How does a nanobody hold on to a surface that mixes charged side chains with nonpolar patches and exposed backbone? Covering the nonpolar parts is favorable, but any polar group buried along the way gives up water and needs a new partner. That is the problem at this site on a gamma-glutamylcyclotransferase family protein from Priestia aryabhattai.

Target sequence: MKNSIPTIKMLGKTMYLYWCYGSNLNQEQMSKRCPDAIPLERAELPSHKLLFRGNSRGFGVATVERDNGSSIPGALWAISERDMKTLDRYEGYPRLYTRGTIRVVNEDGQILDAMTYWMHQSYPKAMPSNDYITTIYNGYMDFGLDARRLHSFYQKHIDELLSEELEYGL

Starting nanobody: EVQLVESGGGLVQAGGSLRLSCAASGSISSTFASRWYRQAPGKQRELVASIFIRGTTYYVDSVKGRFTISRDNAENTLYLQMNSLKPEDTAVYYCWDKPLDFGSKSYWGQGTQVTVSS

Modelled complex:
Amino acid sequence: MKNSIPTIKMLGKTMYLYWCYGSNLNQEQMSKRCPDAIPLERAELPSHKLLFRGNSRGFGVATVERDNGSSIPGALWAISERDMKTLDRYEGYPRLYTRGTIRVVNEDGQILDAMTYWMHQSYPKAMPSNDYITTIYNGYMDFGLDARRLHSFYQKHIDELLSEELEYGL
Amino acid sequence: EVQLVESGGGLVQAGGSLRLSCAASGSISSTFASRWYRQAPGKQRELVASIFIRGTTYYVDSVKGRFTISRDNAENTLYLQMNSLKPEDTAVYYCWDKPLDFGSKSYWGQGTQVTVSS
């Protein structure tokens, strides 16, 4: 009730400040989905890790969860109210993804409040498709993020899934 | 040390065109993003256009279809082609460049005046 979505003023308009870490880094895709969206800058989410949980079809989609040893690269967008409605639909909000305010650190070391999406932890871990991970990779290239960090999260996710299979039987 | 220098500003009648240039006076290896900003008297500096490392461009609504941002990576020069100029476009225009390396300092130009008379 008290949690307003963070905003930014752009040319006399009030827009929402949105932080993304997954496929919405892809600037070509985002321009089609969110016609008012403006990419702003790069920013990191500290004390979180990136992993993948199964959507309603069982395909892994990106999410973030607390993890003191990790930081997640990402980017900030200014988005309109109609863009927010469109994103909510694409994200399956509120069932698949929830949203809320998080604190990110930009390249100047400033702490900013931004909205982001994350999955409910009741969804089981799953593998993303090759096309989905490639979409995220291209988004990393669009923002000049270090793709080795994406690879590290992806490999760690694979290792965790394989460990769980061995513990619970094949 | 890198310095950015804008040129191509001036006085133009409404409906006219100008091409702004922004050249780097030092060595910049790779660019994450380049942008044009503008600041009218008594107003805050505002984004006009962005171009990213892979060539994707973004424009604010007020200049869409009239302005074109481009970059010559071989000459390390940023451009803004401004067509169908309006008195509302009157401002000091600044170029801005952010290097690819995360956490690197951004660079600002000193600005060039554009004045559009009615």
């Amino acid at each position: 009730m008290k949690n307003s979505i963070p905003t930014i003023k752009m040319l006399g308009k009030t827009m929402y400040l949105y932080w993304c870490y997954g496929s919405n880094l892809n600037q070509e895709q985002m321009s089609k989905r969110c016609p008012d969206a403006i990419p702003l800058e790069r920013a990191e989410l500290p004390s979180h890790k990136l992993l993948f949980r199964g959507n309603s079809r069982g395909f892994g989609v990106a999410t973030v969860e607390r993890d003191n040893g990790s930081s997640i690269p990402g980017a900030l967008w200014a988005i309109s109210e109609r863009d927010m409605k469109t994103l909510d639909r694409y994200e399956g909000y509120p069932r698949l993804y929830t949203r809320g305010t998080i604190r990110v650190v930009n390249e100047d070391g400033q702490i900013l409040d931004a909205m982001t999406y994350w999955m409910h932890q009741s969804y089981p871990k799953a593998m993303p498709s090759n096309d989905y991970i490639t979409t995220i990779y291209n988004g990393y290239m669009d923002f000049g993020l270090d793709a080795r960090r994406l690879h590290s999260f992806y490999q760690k996710h694979i290792d965790e899934l394989l460990s769980e299979e061995l513990e619970y039987g094949l | 040390e890198v310095q950015l220098v804008e040129s191509g500003g001036g006085l133009v009648q409404a409906g006219g065109s100008l091409r702004l240039s922004c050249a780097a006076s030092g060595s910049i290896s790779s660019t994450f993003a380049s942008r044009w900003y503008r600041q009218a008297p008594g107003k805050q500096r505002e984004l006009v256009a962005s171009i990213f490392i892979r060539g994707t461009t973004y424009y604010v609504d007020s200049v869409k279809g009239r302005f074109t941002i481009s970059r010559d990576n071989a000459e390390n020069t940023l451009y803004l082609q401004m067509n169908s100029l309006k008195p509302e476009d009157t401002a000091v225009y600044y170029c801005w460049d952010k290097p690819l390396d995360f956490g690197s300092k951004s660079y600002w130009g000193q600005g060039t005046q554009v004045t559009v008379s009615s």

All structures and affinity changes here are computed, reflecting how a model rates each variant's interface, and none is measured. Numbering is sequential along each chain, not by an antibody scheme. Each design makes one substitution in the binder and is compared with the incumbent, the best design so far.

What does F52L, in CDR2, do to the starting design?

Result: Predicted affinity falls. The binder's F52 rests against the target's P39, whereas the leucine variant cannot be placed reliably. Aromatic faces pair well with proline rings, and a branched aliphatic group is probably a poor replacement. F52 stays.

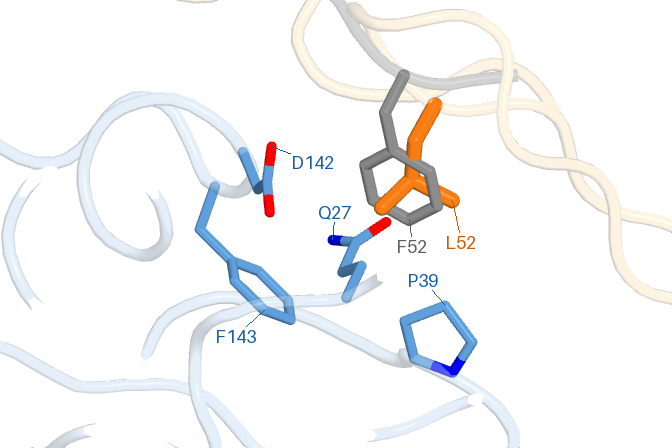
F52L near target Q27, P39, D142 and F143, with the old side chain gray, the new one orange and target residues blue. These views use one predicted model apiece and draw its polar contacts as dashes; a bond that most other predictions lack is treated as absent in the text.

How does Y58F, also in CDR2, compare?

Result: Predicted affinity rises, and this design becomes the incumbent. Tyrosine lies against the target's P39, while phenylalanine also reaches the target's Q27 and W77. Without a hydroxyl to accommodate, the ring may settle more fully into this patch.

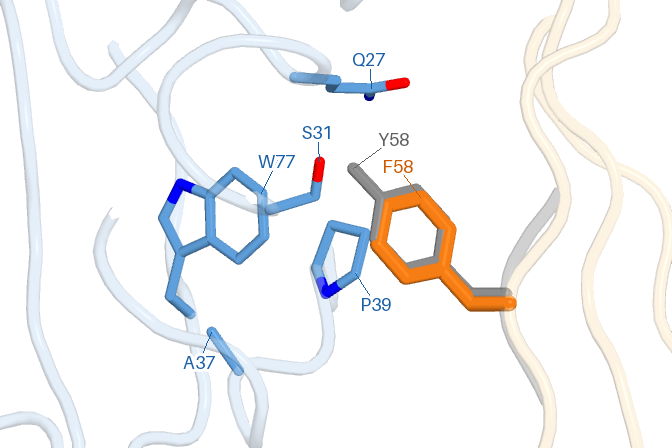
Y58F beside target Q27, S31, A37, P39 and W77.

What happens with R54I in the same loop?

Result: Predicted affinity falls sharply, so R54 stays. The arginine forms a salt bridge with the target's D142, lies along M141 and hydrogen-bonds to the backbone of N138. Isoleucine can supply neither polar interaction, which may be why no dependable pose emerges.

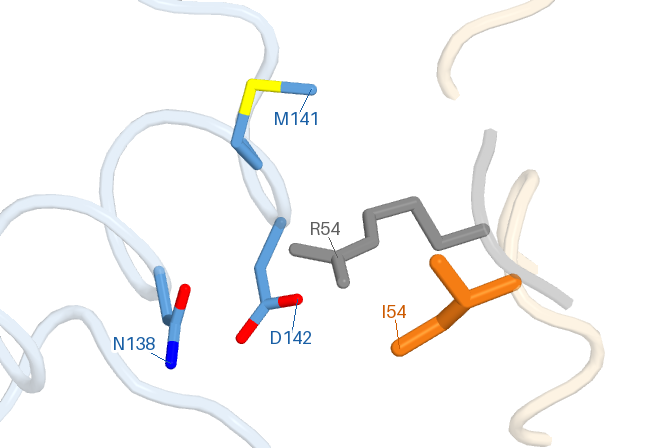
R54I beside target N138, M141 and D142.

What about a larger ring, F58W?

Result: There is a large fall in predicted affinity. F58 fits against the target's Q27, P39 and W77, but with tryptophan the binding mode becomes uncertain. The double ring is plausibly too bulky here, and F58 is retained.

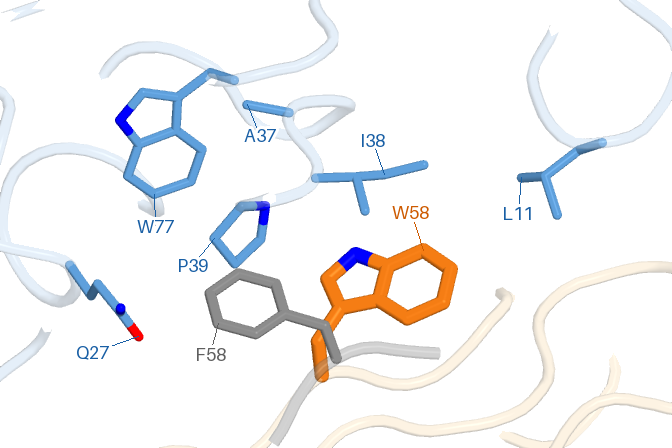
F58W among target L11, Q27, A37, I38, P39 and W77.

How does the same exchange fare in CDR3, as F102W?

Result: Predicted affinity rises, making this the incumbent. Phenylalanine touches the target's R42, E44 and E107, and tryptophan adds A43, although the binder's P99 loses its backbone hydrogen bond to R42. The broader ring probably covers more of this strand, including the nonpolar stems of its charged side chains.

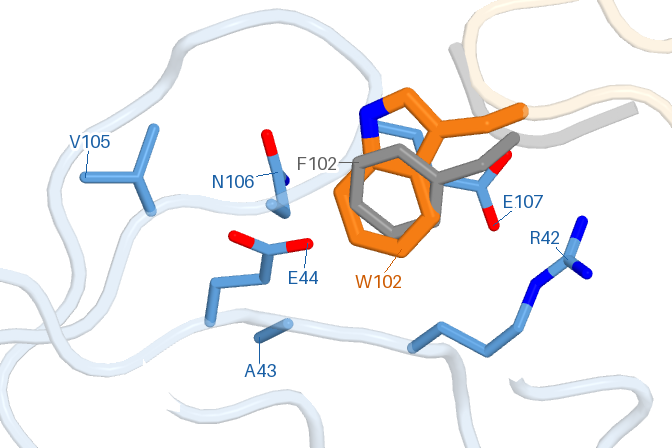
F102W beside target R42, A43, E44 and V105 to E107.

What does a positive charge, W102R, do there?

Result: Predicted affinity falls steeply, and W102 stays. The ring's contacts with the target's R42, A43, E44 and E107 give way to an unresolved pose. Nearby glutamates might seem to invite arginine, but any attraction apparently cannot replace the aromatic surface.

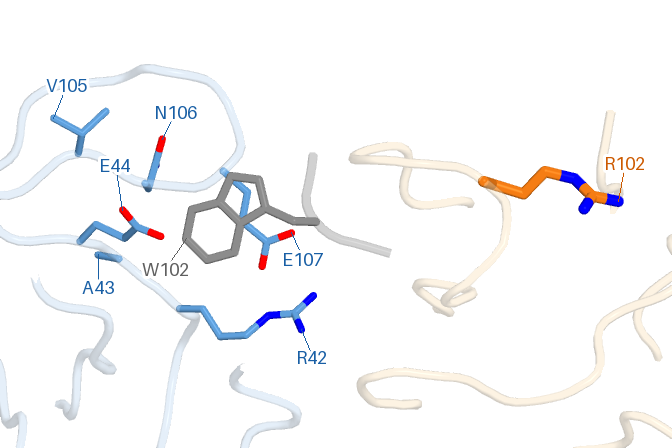
W102R, laid onto the earlier design's pose, near target R42, A43, E44 and E107.

What follows from adding a methyl group next door, G103A?

Result: The incumbent holds, as predicted affinity falls a long way. Glycine's backbone hydrogen-bonds to the target's E107, while alanine makes no lasting contact. The binder's P99 regains its bond to the target's R42, and the binder's K98 presses against E107 but also nears the like-charged R42. The loop may need glycine's small size or backbone freedom.

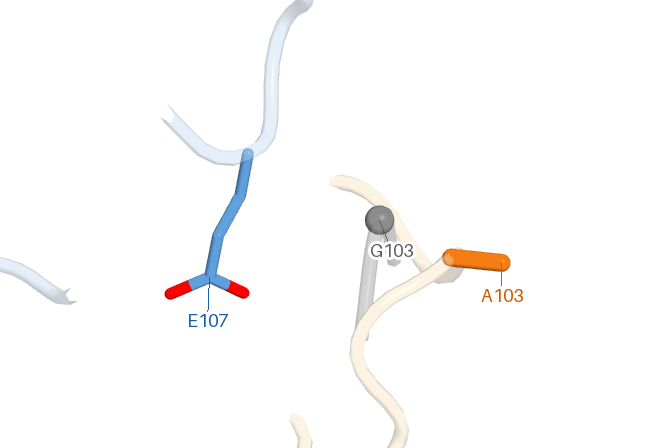
G103A beside target E107.

How does a negative charge, W102E, fare?

Result: Again predicted affinity falls sharply. Tryptophan spans the target's R42 to E44 and E107, but glutamate leaves the model without a trustworthy arrangement. Repulsion from the target's glutamates may contribute, though the poor showing of both charges points to the missing ring. W102 remains.

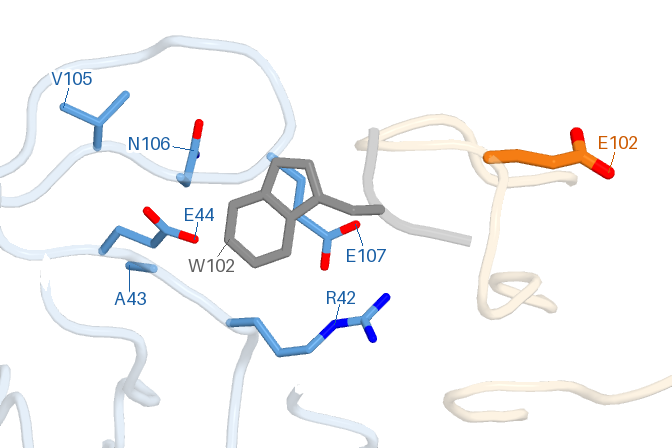
W102E, laid onto the earlier design's pose, near target R42, A43, E44 and E107.

What is the effect of G103K?

Result: The fall in predicted affinity is large, so G103 is kept. Lysine could in principle pair with the target's E107, to which glycine's backbone bonds, yet no reliable pose appears. Together with alanine, this suggests that the position tolerates side chains poorly.

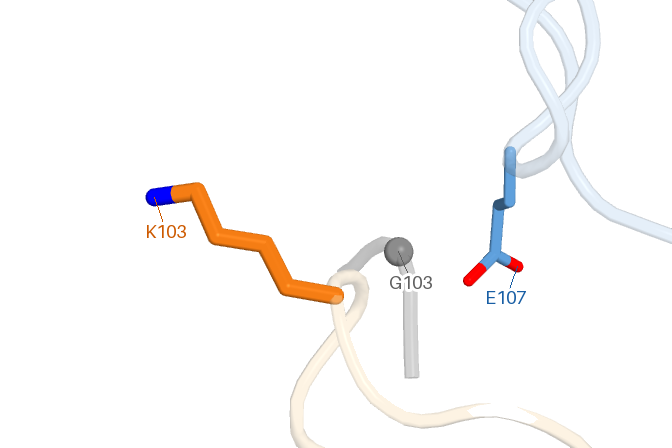
G103K, laid onto the earlier design's pose, near target E107.

What happens when F58Y restores the original tyrosine?

Result: Predicted affinity falls steeply, and F58 stays. The ring keeps the target's P39 and picks up I38, but leaves Q27 and W77. Among other shifts, the binder's T56 gains a hydrogen bond to the target's Q27, while binder residues F52 and E46 lose touch with target Q27 and L11, respectively. The hydroxyl seems to alter how the wider interface sits.

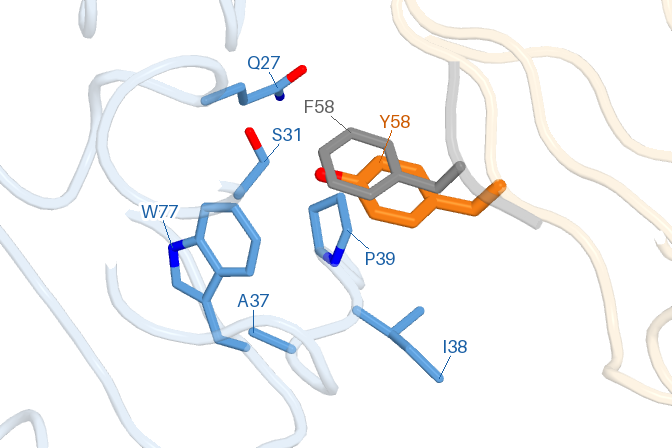
F58Y beside target Q27, S31, A37, I38, P39 and W77.

How does the charge-preserving R54K compare?

Result: Predicted affinity falls far below the incumbent's. Lysine keeps the salt bridge to the target's D142 and the contact with M141, but lacks the hydrogen bond to N138's backbone. Charge alone appears insufficient, perhaps because arginine's broad guanidinium group can serve both polar partners at once. R54 is retained.

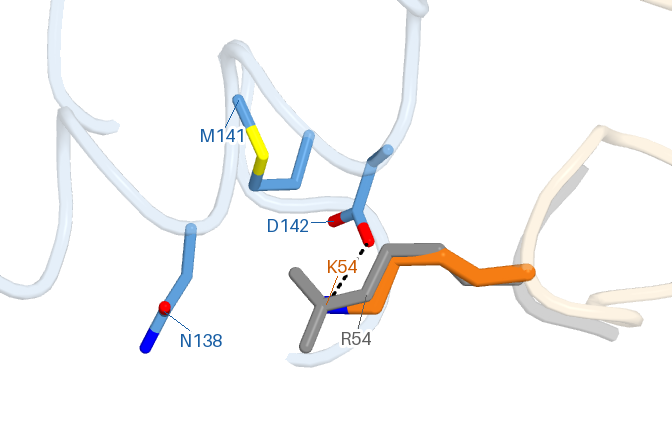
R54K beside target N138, M141 and D142.

What does an added hydroxyl, F52Y, do?

Result: Predicted affinity is essentially unchanged, and the incumbent keeps F52. Both rings contact the target's Q27 and P39. Tyrosine adds a hydrogen bond to P39's backbone but loses contact with the target's F143, so gain and loss may cancel.

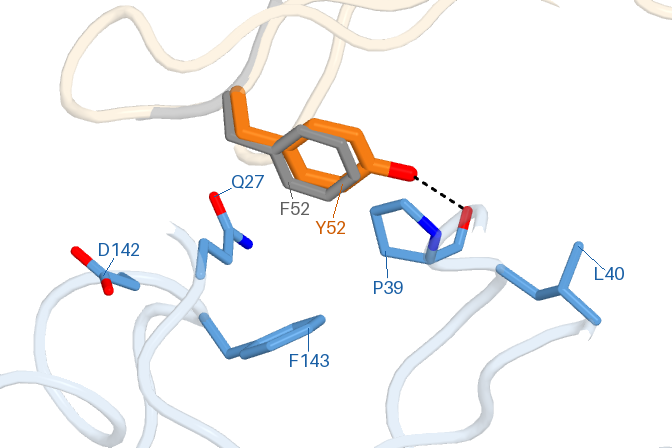
F52Y beside target Q27, P39, L40, D142 and F143.

Does lengthening a CDR3 acid, D101E, matter?

Result: Predicted affinity rises, and E101 joins the incumbent. Either acid only grazes the target's R42 and E107, so direct contacts do not explain the gain. The binder's I53 newly touches the target's D142, but a causal link is uncertain.

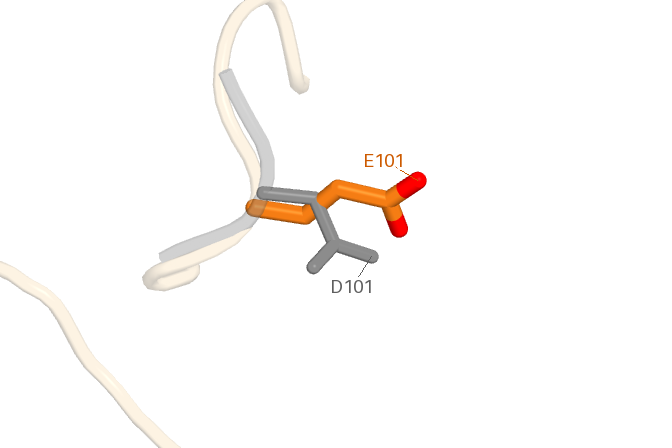
D101E, with no target residue close enough to be drawn.

How does F52R fare?

Result: Predicted affinity falls heavily, leaving F52 in place. Phenylalanine sits against the target's Q27 and P39, whereas the arginine variant has no well-defined placement. With leucine also disfavored and tyrosine tolerated, an aromatic ring is the likely requirement.

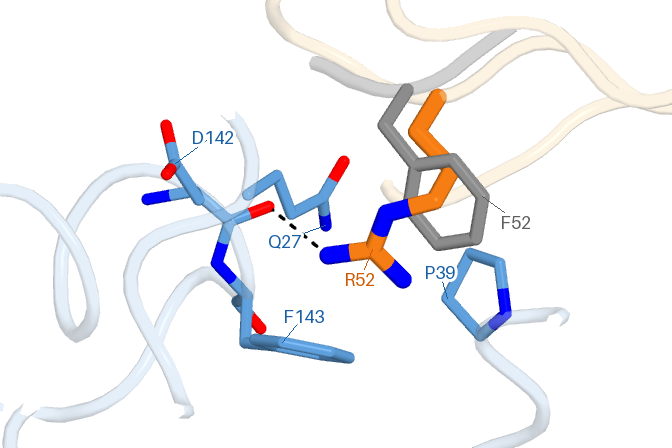
F52R near target Q27, P39, D142 and F143.

What does F58Y do now that E101 is present?

Result: Once more, predicted affinity falls sharply and F58 stays. Tyrosine holds the target's P39 but gives up Q27 and W77. The binder's R35 and R54 also lose hydrogen bonds to the target backbone at P39 and N138, respectively, and contacts gained by the binder's K98 and P99 apparently do not compensate.

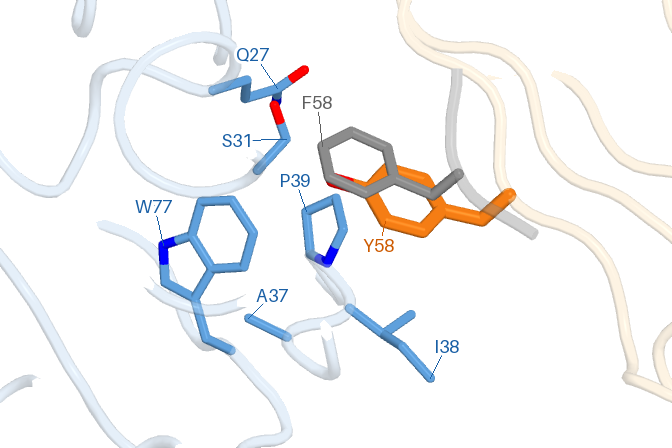
F58Y in the E101 background, beside target Q27, S31, A37, I38, P39 and W77.

What does F32L, in CDR1, do?

Result: Predicted affinity rises, and this design becomes the incumbent. Leucine keeps phenylalanine's contacts with the target's R42 and F143 but drops E41, and the binder's I53 parts from the target's D142. A smaller nonpolar group may fit more comfortably, though no new contact accounts for the gain.

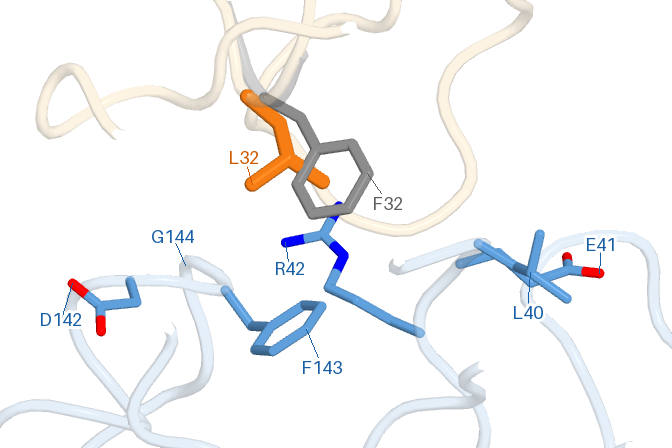
F32L beside target L40, E41, R42, D142, F143 and G144.

The best design overall carries F32L, Y58F, D101E and F102W. Its interface is modelled with confidence, and its predicted affinity is far above the starting design's.

Final nanobody: EVQLVESGGGLVQAGGSLRLSCAASGSISSTLASRWYRQAPGKQRELVASIFIRGTTFYVDSVKGRFTISRDNAENTLYLQMNSLKPEDTAVYYCWDKPLEWGSKSYWGQGTQVTVSS

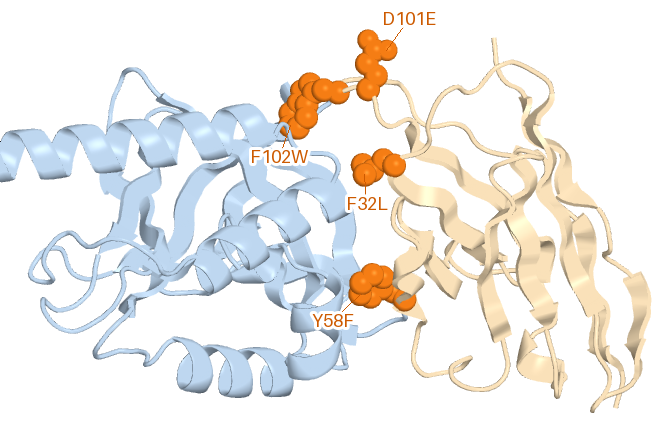
The final complex, with the target pale blue, the binder pale orange and the side chains that differ from the start as orange spheres.

What, then, does this target want from a binder? The predictions favor aromatic rings around the target's P39: phenylalanine or tyrosine at binder position 52, and specifically phenylalanine at 58, where it also meets the target's Q27 and W77. They favor arginine at 54, linking the target's D142 and N138 backbone. In CDR3 they favor tryptophan at 102, over the target's R42 to E44, and glycine at 103, bonded to the target's E107. Leucine at 32 and glutamate at 101 are preferred for less clear reasons. The binder's R35, D61, K98 and L100 add polar contacts in the model but remain untested.

The predictions argue against losing the ring at 52, adding a hydroxyl or bulk at 58, swapping arginine 54 even for lysine, putting either charge at 102, or giving 103 a side chain. Although the site is rich in charge, they suggest that matching it is no substitute for shape and backbone hydrogen bonding.